Design review of a minibinder against bacterial single-stranded DNA-binding protein

The target was bacterial single-stranded DNA-binding protein, which coats exposed DNA strands during replication and repair. The site combined a face of beta strands, bearing both hydrophobic and charged side chains, with nearby loops and the acidic C-terminal tail.

Target sequence: MRDINSLNKVILIGRLGGNPELRYLPQTERAVARFTLATNESYFNTNTNQNEVRTEWHRIVAWGRLAEFCEKYLTKGKQIYLEGKLRTRTWQDRDGNKRTTTEIETQSIVLLGRKEEMPPPETEATLEGNDLVTNLPSGEELEEETPSEDDDIPF

The binder had 66 residues, with two helices joined by a loop.

Starting sequence: SEEAKERILERARRFWQRAGRELRRYLERAVEEEGVDPRGAELAMRAFRRLYLREMARLRRILAAQ

Modelled complex:
Amino acid sequence: MRDINSLNKVILIGRLGGNPELRYLPQTERAVARFTLATNESYFNTNTNQNEVRTEWHRIVAWGRLAEFCEKYLTKGKQIYLEGKLRTRTWQDRDGNKRTTTEIETQSIVLLGRKEEMPPPETEATLEGNDLVTNLPSGEELEEETPSEDDDIPF
Amino acid sequence: SEEAKERILERARRFWQRAGRELRRYLERAVEEEGVDPRGAELAMRAFRRLYLREMARLRRILAAQ
Repeated sequence: MRDINSLNKVILIGRLGGNPELRYLPQTERAVARFTLATNESYFNTNTNQNEVRTEWHRIVAWGRLAEFCEKYLTKGKQIYLEGKLRTRTWQDRDGNKRTTTEIETQSIVLLGRKEEMPPPETEATLEGNDLVTNLPSGEELEEETPSEDDDIPF
Repeated sequence: SEEAKERILERARRFWQRAGRELRRYLERAVEEEGVDPRGAELAMRAFRRLYLREMARLRRILAAQ
């Protein structure tokens, strides 16, 4: 019986809740950065008869060179576009209780800073394996796959 | 069946295209109303388009292996 492939993808636009925390794992020297990203949704609250805003705090993790990019270029309040996937890790707290935490493991970040802010030298970063690809040139050939005629881009 | 595979592909395509139009509207407002740098907005839109094409190709491969 063959395993069925799956699809796990997350796309967010939001603002950082705090500066990334960069750490290096002791045995592998692999960098990891963690931060929170806020997204806001308005809804109508029937109990108050008003439009209200709900903020969702996402736990973001980045590995390797992308982790270093995050520490270097992201600060509290910065707006980003992010692509990644859901990851759930299990750990034990200090009392021995088993805990689970769902995080978004980042694959790509685009900075959405304001025009009047000092622009960073790198606006986009994508992790390809262990390599970081930055500032992909506009208009260059990106053909990994030939697009189907039916996959037009009306956006 | 081949009809079912085509139906899944069309539903996925429509989902992506709707999401892409919503993203473009959001980024246009961010530029016009919040002063976001248009260079960043354009890069985000390109990243999304690239993702759309890649994931549709991947879905086609998954379905073809059935």

All structures and outcomes here were computed, and experiments might show different effects on binding. Each mutant carried one swap and was compared with the parent, the best design up to that point.

1. L43->A shortened a leucine in the binder's second helix that rested against target T123. Predicted affinity was about the same, and the parent was kept. The alanine only grazed target V110 and E124, suggesting that the leucine's contact with T123 contributed little.

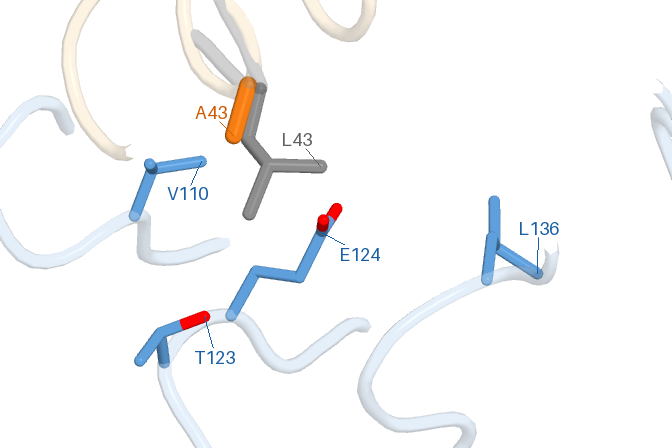
L43->A with target V110, T123, E124 and L136, showing the old side chain in gray, the new one in orange and target residues in blue. Dashes in these pictures mark polar contacts in a single prediction; the text counts only contacts that most of the models share.

2. Y26->H replaced a first-helix tyrosine that lay against target I13 and hydrogen-bonded to target Q79. The mutant scored level with the parent and was set aside. Histidine kept the I13 contact without the hydrogen bond, so that bond appeared dispensable.

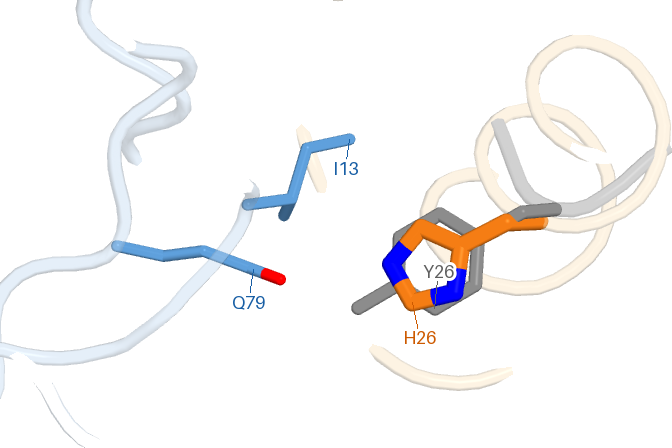
Y26->H with target I13 and Q79.

3. A65->V enlarged an alanine at the end of the second helix that had no consistent contact with the target. By the model, binding was about as likely as before, and A65 stayed. Valine brushed target N5, and binder I62 gained a contact with target S6, both probably too peripheral to matter.

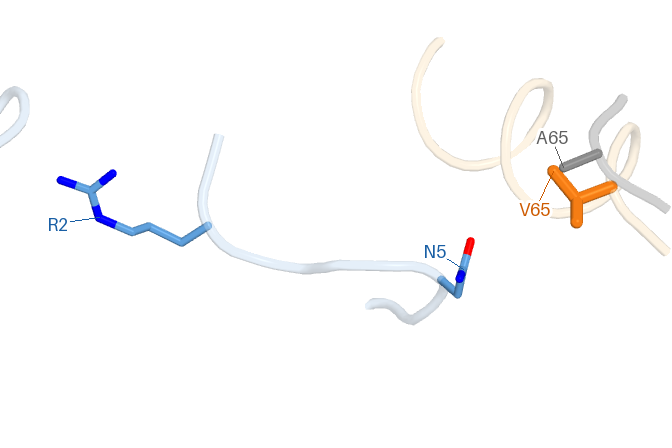
A65->V beside target R2 and N5.

4. L23->R put a positive charge in place of a first-helix leucine that sat against target I13. The swap was predicted to weaken binding greatly and was dropped. The model could no longer place the binder reliably on the target. A likely reason was that this hydrophobic part of the strands offered nothing to repay the cost of stripping water from a charged group.

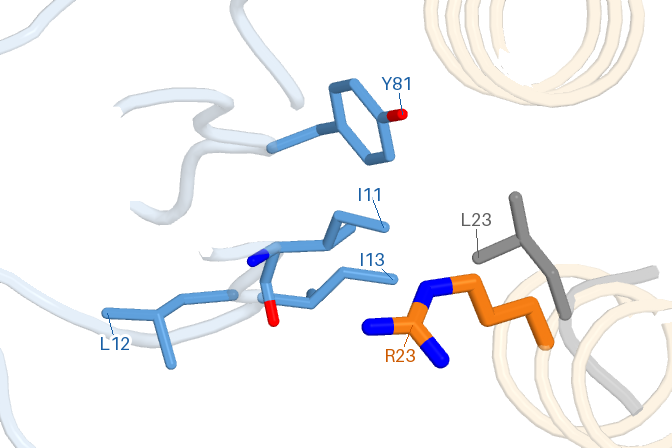
L23->R with target I11, L12, I13 and Y81.

5. L27->Q, one turn further along, exchanged a leucine touching target L112 for a polar amide. Predicted affinity was far lower, so L27 remained. No dependable bound arrangement emerged from which to read new contacts. The two leucines probably formed a hydrophobic anchor, where glutamine's amide would have lacked hydrogen-bond partners.

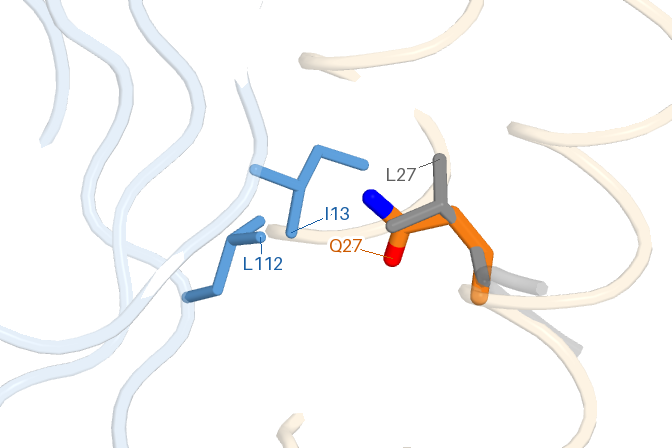
L27->Q with target I13 and L112.

6. A65->M placed a long, flexible side chain where the second-helix alanine had no regular target partner. The mutant scored about the same as the parent and was not kept. Methionine skimmed target N5, while binder R13 lost its hold on target D150 and binder R24 no longer leaned on target F155. As with valine, added bulk seemed to find little to grip.

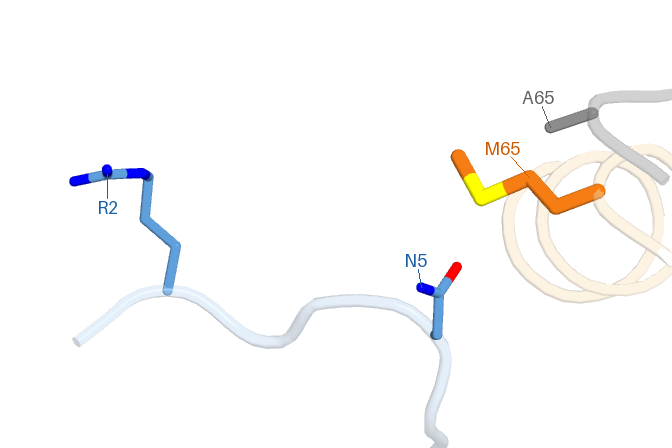
A65->M beside target R2 and N5.

7. Y52->M removed a second-helix ring that touched D151, I153 and F155 in the target's tail and hydrogen-bonded to the backbone of target D152. Little change in affinity was expected, and the parent stood. Methionine retained the I153 and F155 contacts. Binder R13 and Q17 traded some contacts with the tail's aspartates for ones with target I153 and, in Q17's case, P154, which may have compensated.

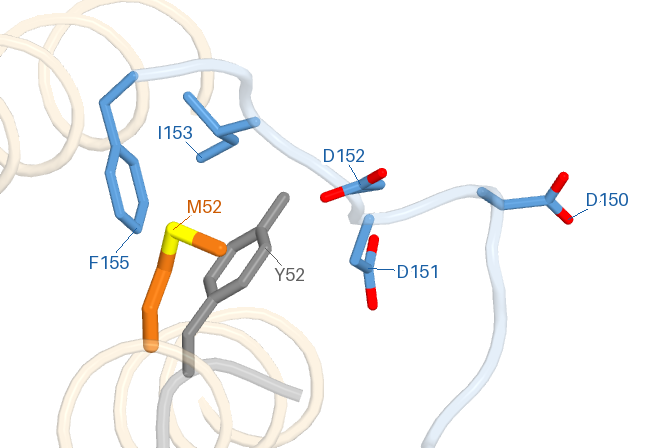
Y52->M with target D150, D151, D152, I153 and F155.

8. G20->F added a ring at a first-helix glycine that only just reached target F155. Predicted binding was essentially unchanged, and glycine was retained. The new ring settled against F155, binder L23 met target Y81, and binder R58 met target L7. Binder R13 and Q17 lost hydrogen bonds to the tail's backbone, so gains and losses may have cancelled.

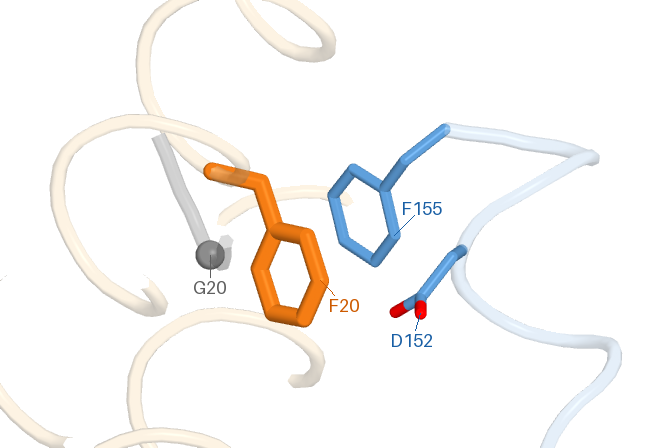
G20->F with target D152 and F155.

9. R49->K altered a second-helix arginine that lay along target I153 and F155 and hydrogen-bonded to the F155 backbone. The model found the mutant about as likely to bind, and it was not adopted. Lysine touched both residues without the hydrogen bond, and binder R13 lost its links to target D150 and D151. These polar interactions apparently counted for little.

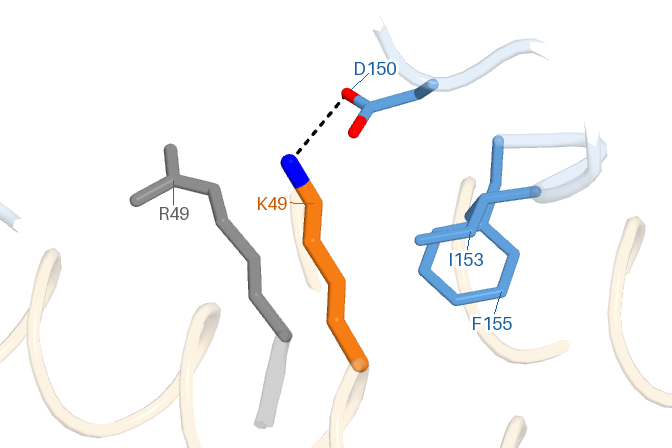
R49->K with target D150, I153 and F155.

10. Y52->F took the hydroxyl off the tyrosine that contacted target D151, I153 and F155 and bonded to the D152 backbone. Predicted affinity held steady, leaving Y52 in place. Phenylalanine kept only the F155 contact, while binder L43 gained one with target E124. All three residues tried at position 52 touched F155, which may have been the contact that mattered.

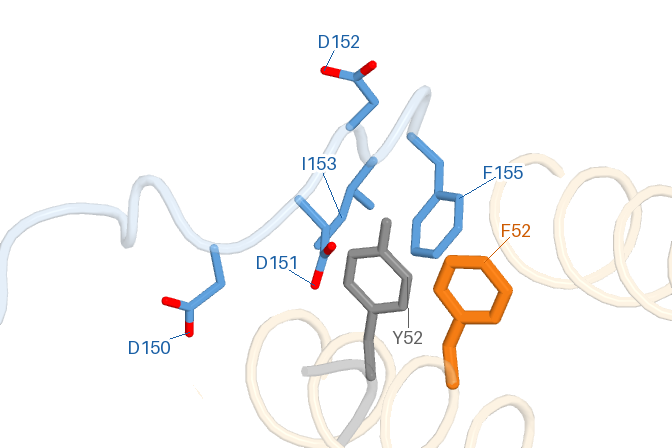
Y52->F with target D150, D151, D152, I153 and F155.

11. R49->E reversed the charge of the arginine beside target I153 and F155. This mutant scored on a par with the parent, which was retained. Glutamate still touched F155. Binder R13 let go of target D150 and D151, while binder L23, Y52 and I62 picked up target Y81, P154 and S6, respectively. Despite the acidic tail, position 49 did not seem to need a positive charge.

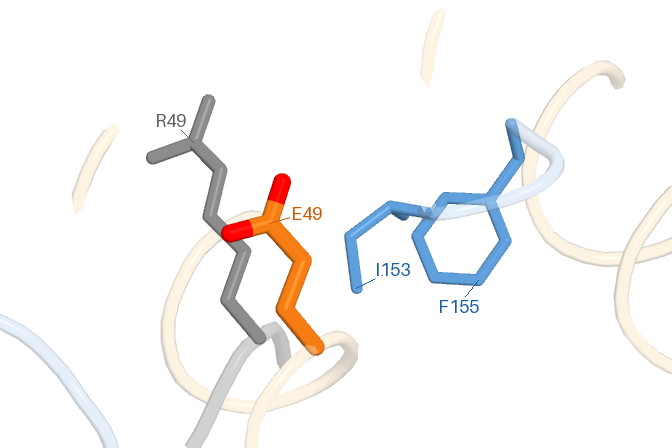
R49->E with target I153 and F155.

12. I8->R introduced a charge at a first-helix isoleucine with no lasting target contact. The swap was expected to enhance affinity, and the mutant became the parent. Arginine made no lasting contact either. Binder L23 gained target Y81, but binder W16 left target I11, Y26 lost its bond to target Q79, and E34 lost its salt bridge to target R15. These contacts did not explain the gain, though long-range attraction to the acidic target was one possibility.

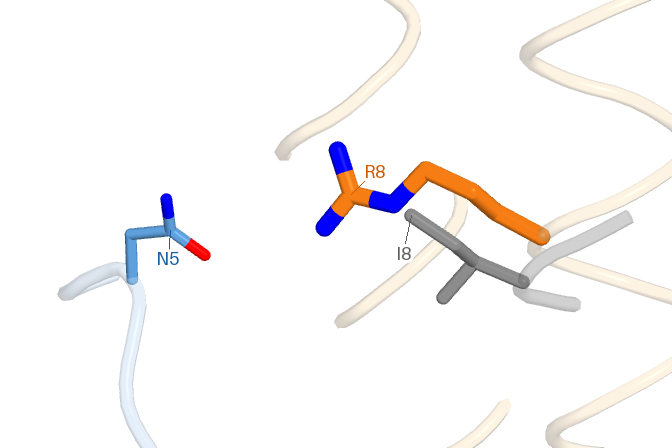
I8->R with target N5.

13. L51->R replaced a second-helix leucine nestled among K9, I11 and E83 on the target's strands. The mutant was less likely to bind, by the model, and was discarded. Arginine formed a salt bridge with E83, but lost I11 and brought its charge close to that of K9. Repulsion and the lost hydrophobic contact probably outweighed both the bridge and contacts regained elsewhere, such as binder W16 with target I11.

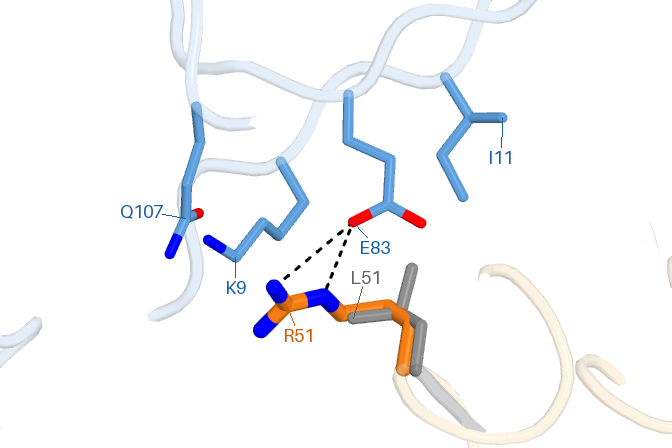
L51->R with target K9, I11, E83 and Q107.

14. L23->S put a small polar residue in place of the first-helix leucine, which in this parent touched target Y81. Predicted affinity was lower, and L23 stayed. Serine made no stable target contact, although binder Y26 and E34 recovered their polar links and binder A47 reached Y81. Together with the arginine result, this suggested that position 23 needed hydrophobic bulk.

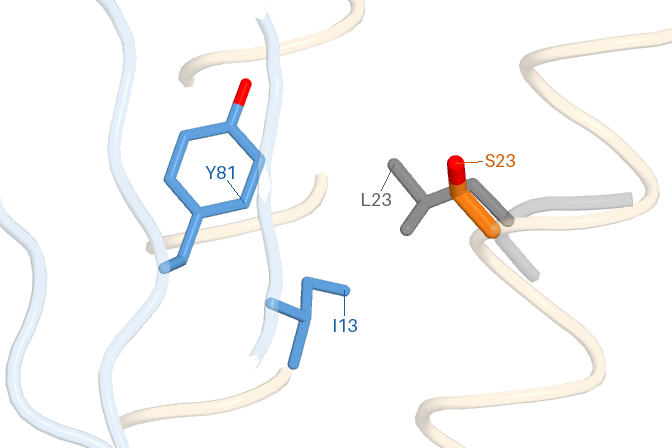
L23->S with target I13 and Y81.

15. A30->L extended a first-helix alanine that had no persistent contact with the target. The mutant scored above the parent and replaced it, carrying both R8 and L30 forward. Leucine lightly touched target I13, Q79 and L112, and binder E34 regained its salt bridge to target R15. The larger side chain may have filled out the edge of the hydrophobic patch around binder L27 and steadied that end of the helix.

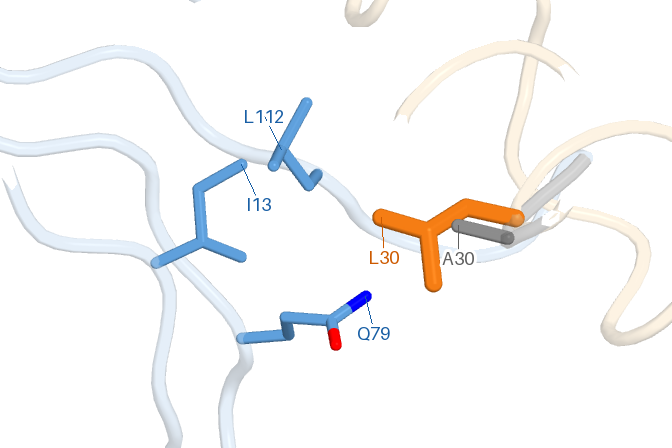
A30->L with target I13, Q79 and L112.

16. L27->M exchanged the leucine against target L112 for a more flexible nonpolar residue. The swap was predicted to leave binding much as it was and was not carried forward. Methionine kept L112 and also reached target I13. The contrast with glutamine implied that hydrophobic character mattered more here than exact shape.

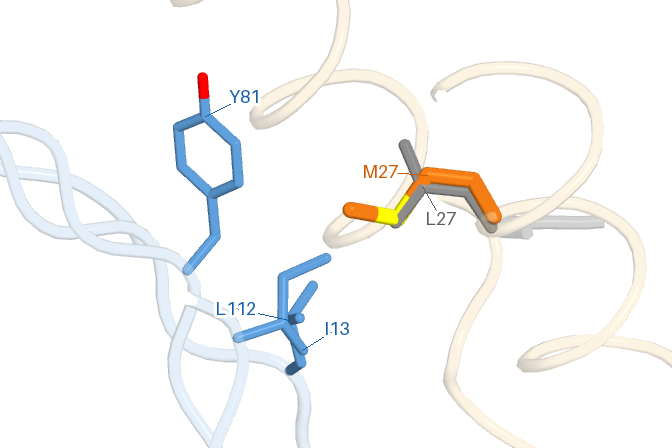
L27->M with target I13, Y81 and L112.

17. W16->Y reduced the size of a first-helix aromatic residue that by now made only glancing contact with target L7 and F155. Modelled affinity hardly moved, so tryptophan remained. Tyrosine made the same faint contacts, and binder L51 slipped off target K9. Neither ring appeared to bear much of the interface in this parent.

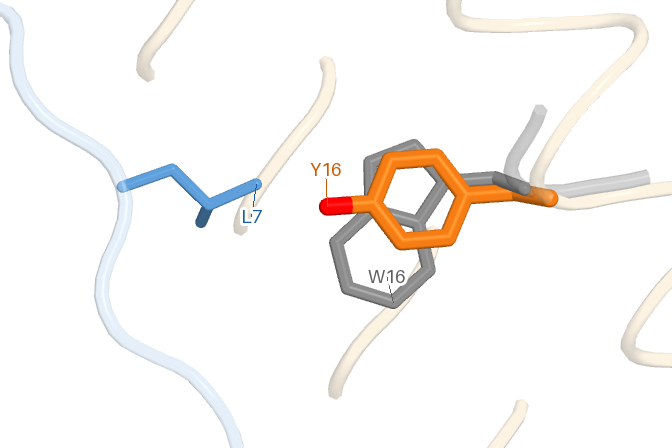
W16->Y with target L7.

18. G40->M gave a side chain to a second-helix glycine in faint contact with target V110, L111 and L112. The mutant scored alongside the parent and was not taken up. Methionine pressed against target L112 and T123, while binder L30, R46 and R50 engaged target I13, S138 and E124, respectively. Binder L27 lost L112, so methionine may have partly displaced an existing anchor, offsetting the gains.

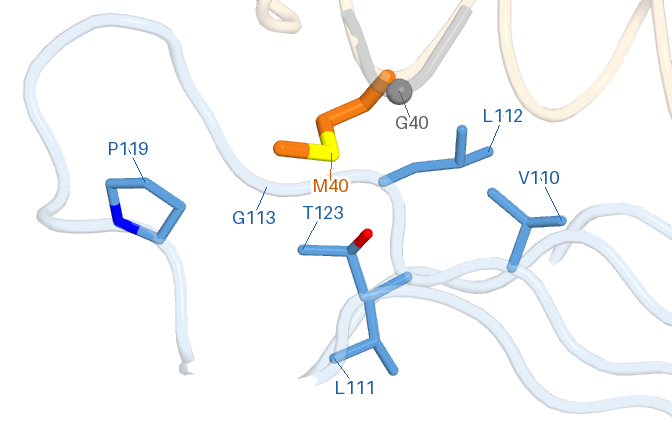
G40->M with target V110, L111, L112, G113, P119 and T123.

The best design combined I8->R and A30->L. It scored far above the starting design, and its interface was predicted with confidence.

Final sequence: SEEAKERRLERARRFWQRAGRELRRYLERLVEEEGVDPRGAELAMRAFRRLYLREMARLRRILAAQ

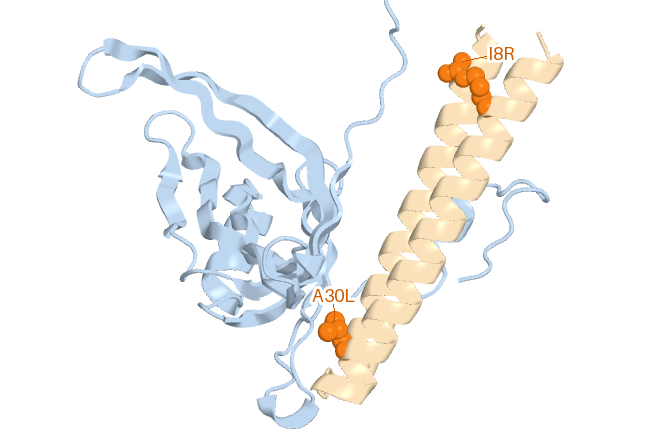
The final complex, with the target in pale blue, the binder in pale orange and the changed side chains, R8 and L30, as orange spheres.

Overall, the predictions favored hydrophobic side chains against the target's strands and adjoining loop: binder L23 near target Y81 and I13, leucine or methionine at binder position 27 against target L112, and binder L51 over target I11. They also favored leucine at position 30, on the rim of that patch, and arginine at position 8, for reasons the contacts left open. Nearby, binder E34 paired with target R15, and the backbone of binder D37 bonded to that of target G113.

At the tail, binder M45, F48, R49 and Y52 gathered around target F155, while binder R13 and R60 paired with target D151. The tested positions here were permissive, with 49 accepting either charge and 52 accepting phenylalanine or methionine. Added bulk at binder positions 20, 40 and 65 brought no predicted benefit. The swaps to avoid, by the model, were those that put polar or charged side chains at positions 23 and 27, or arginine at 51, even with a salt bridge on offer.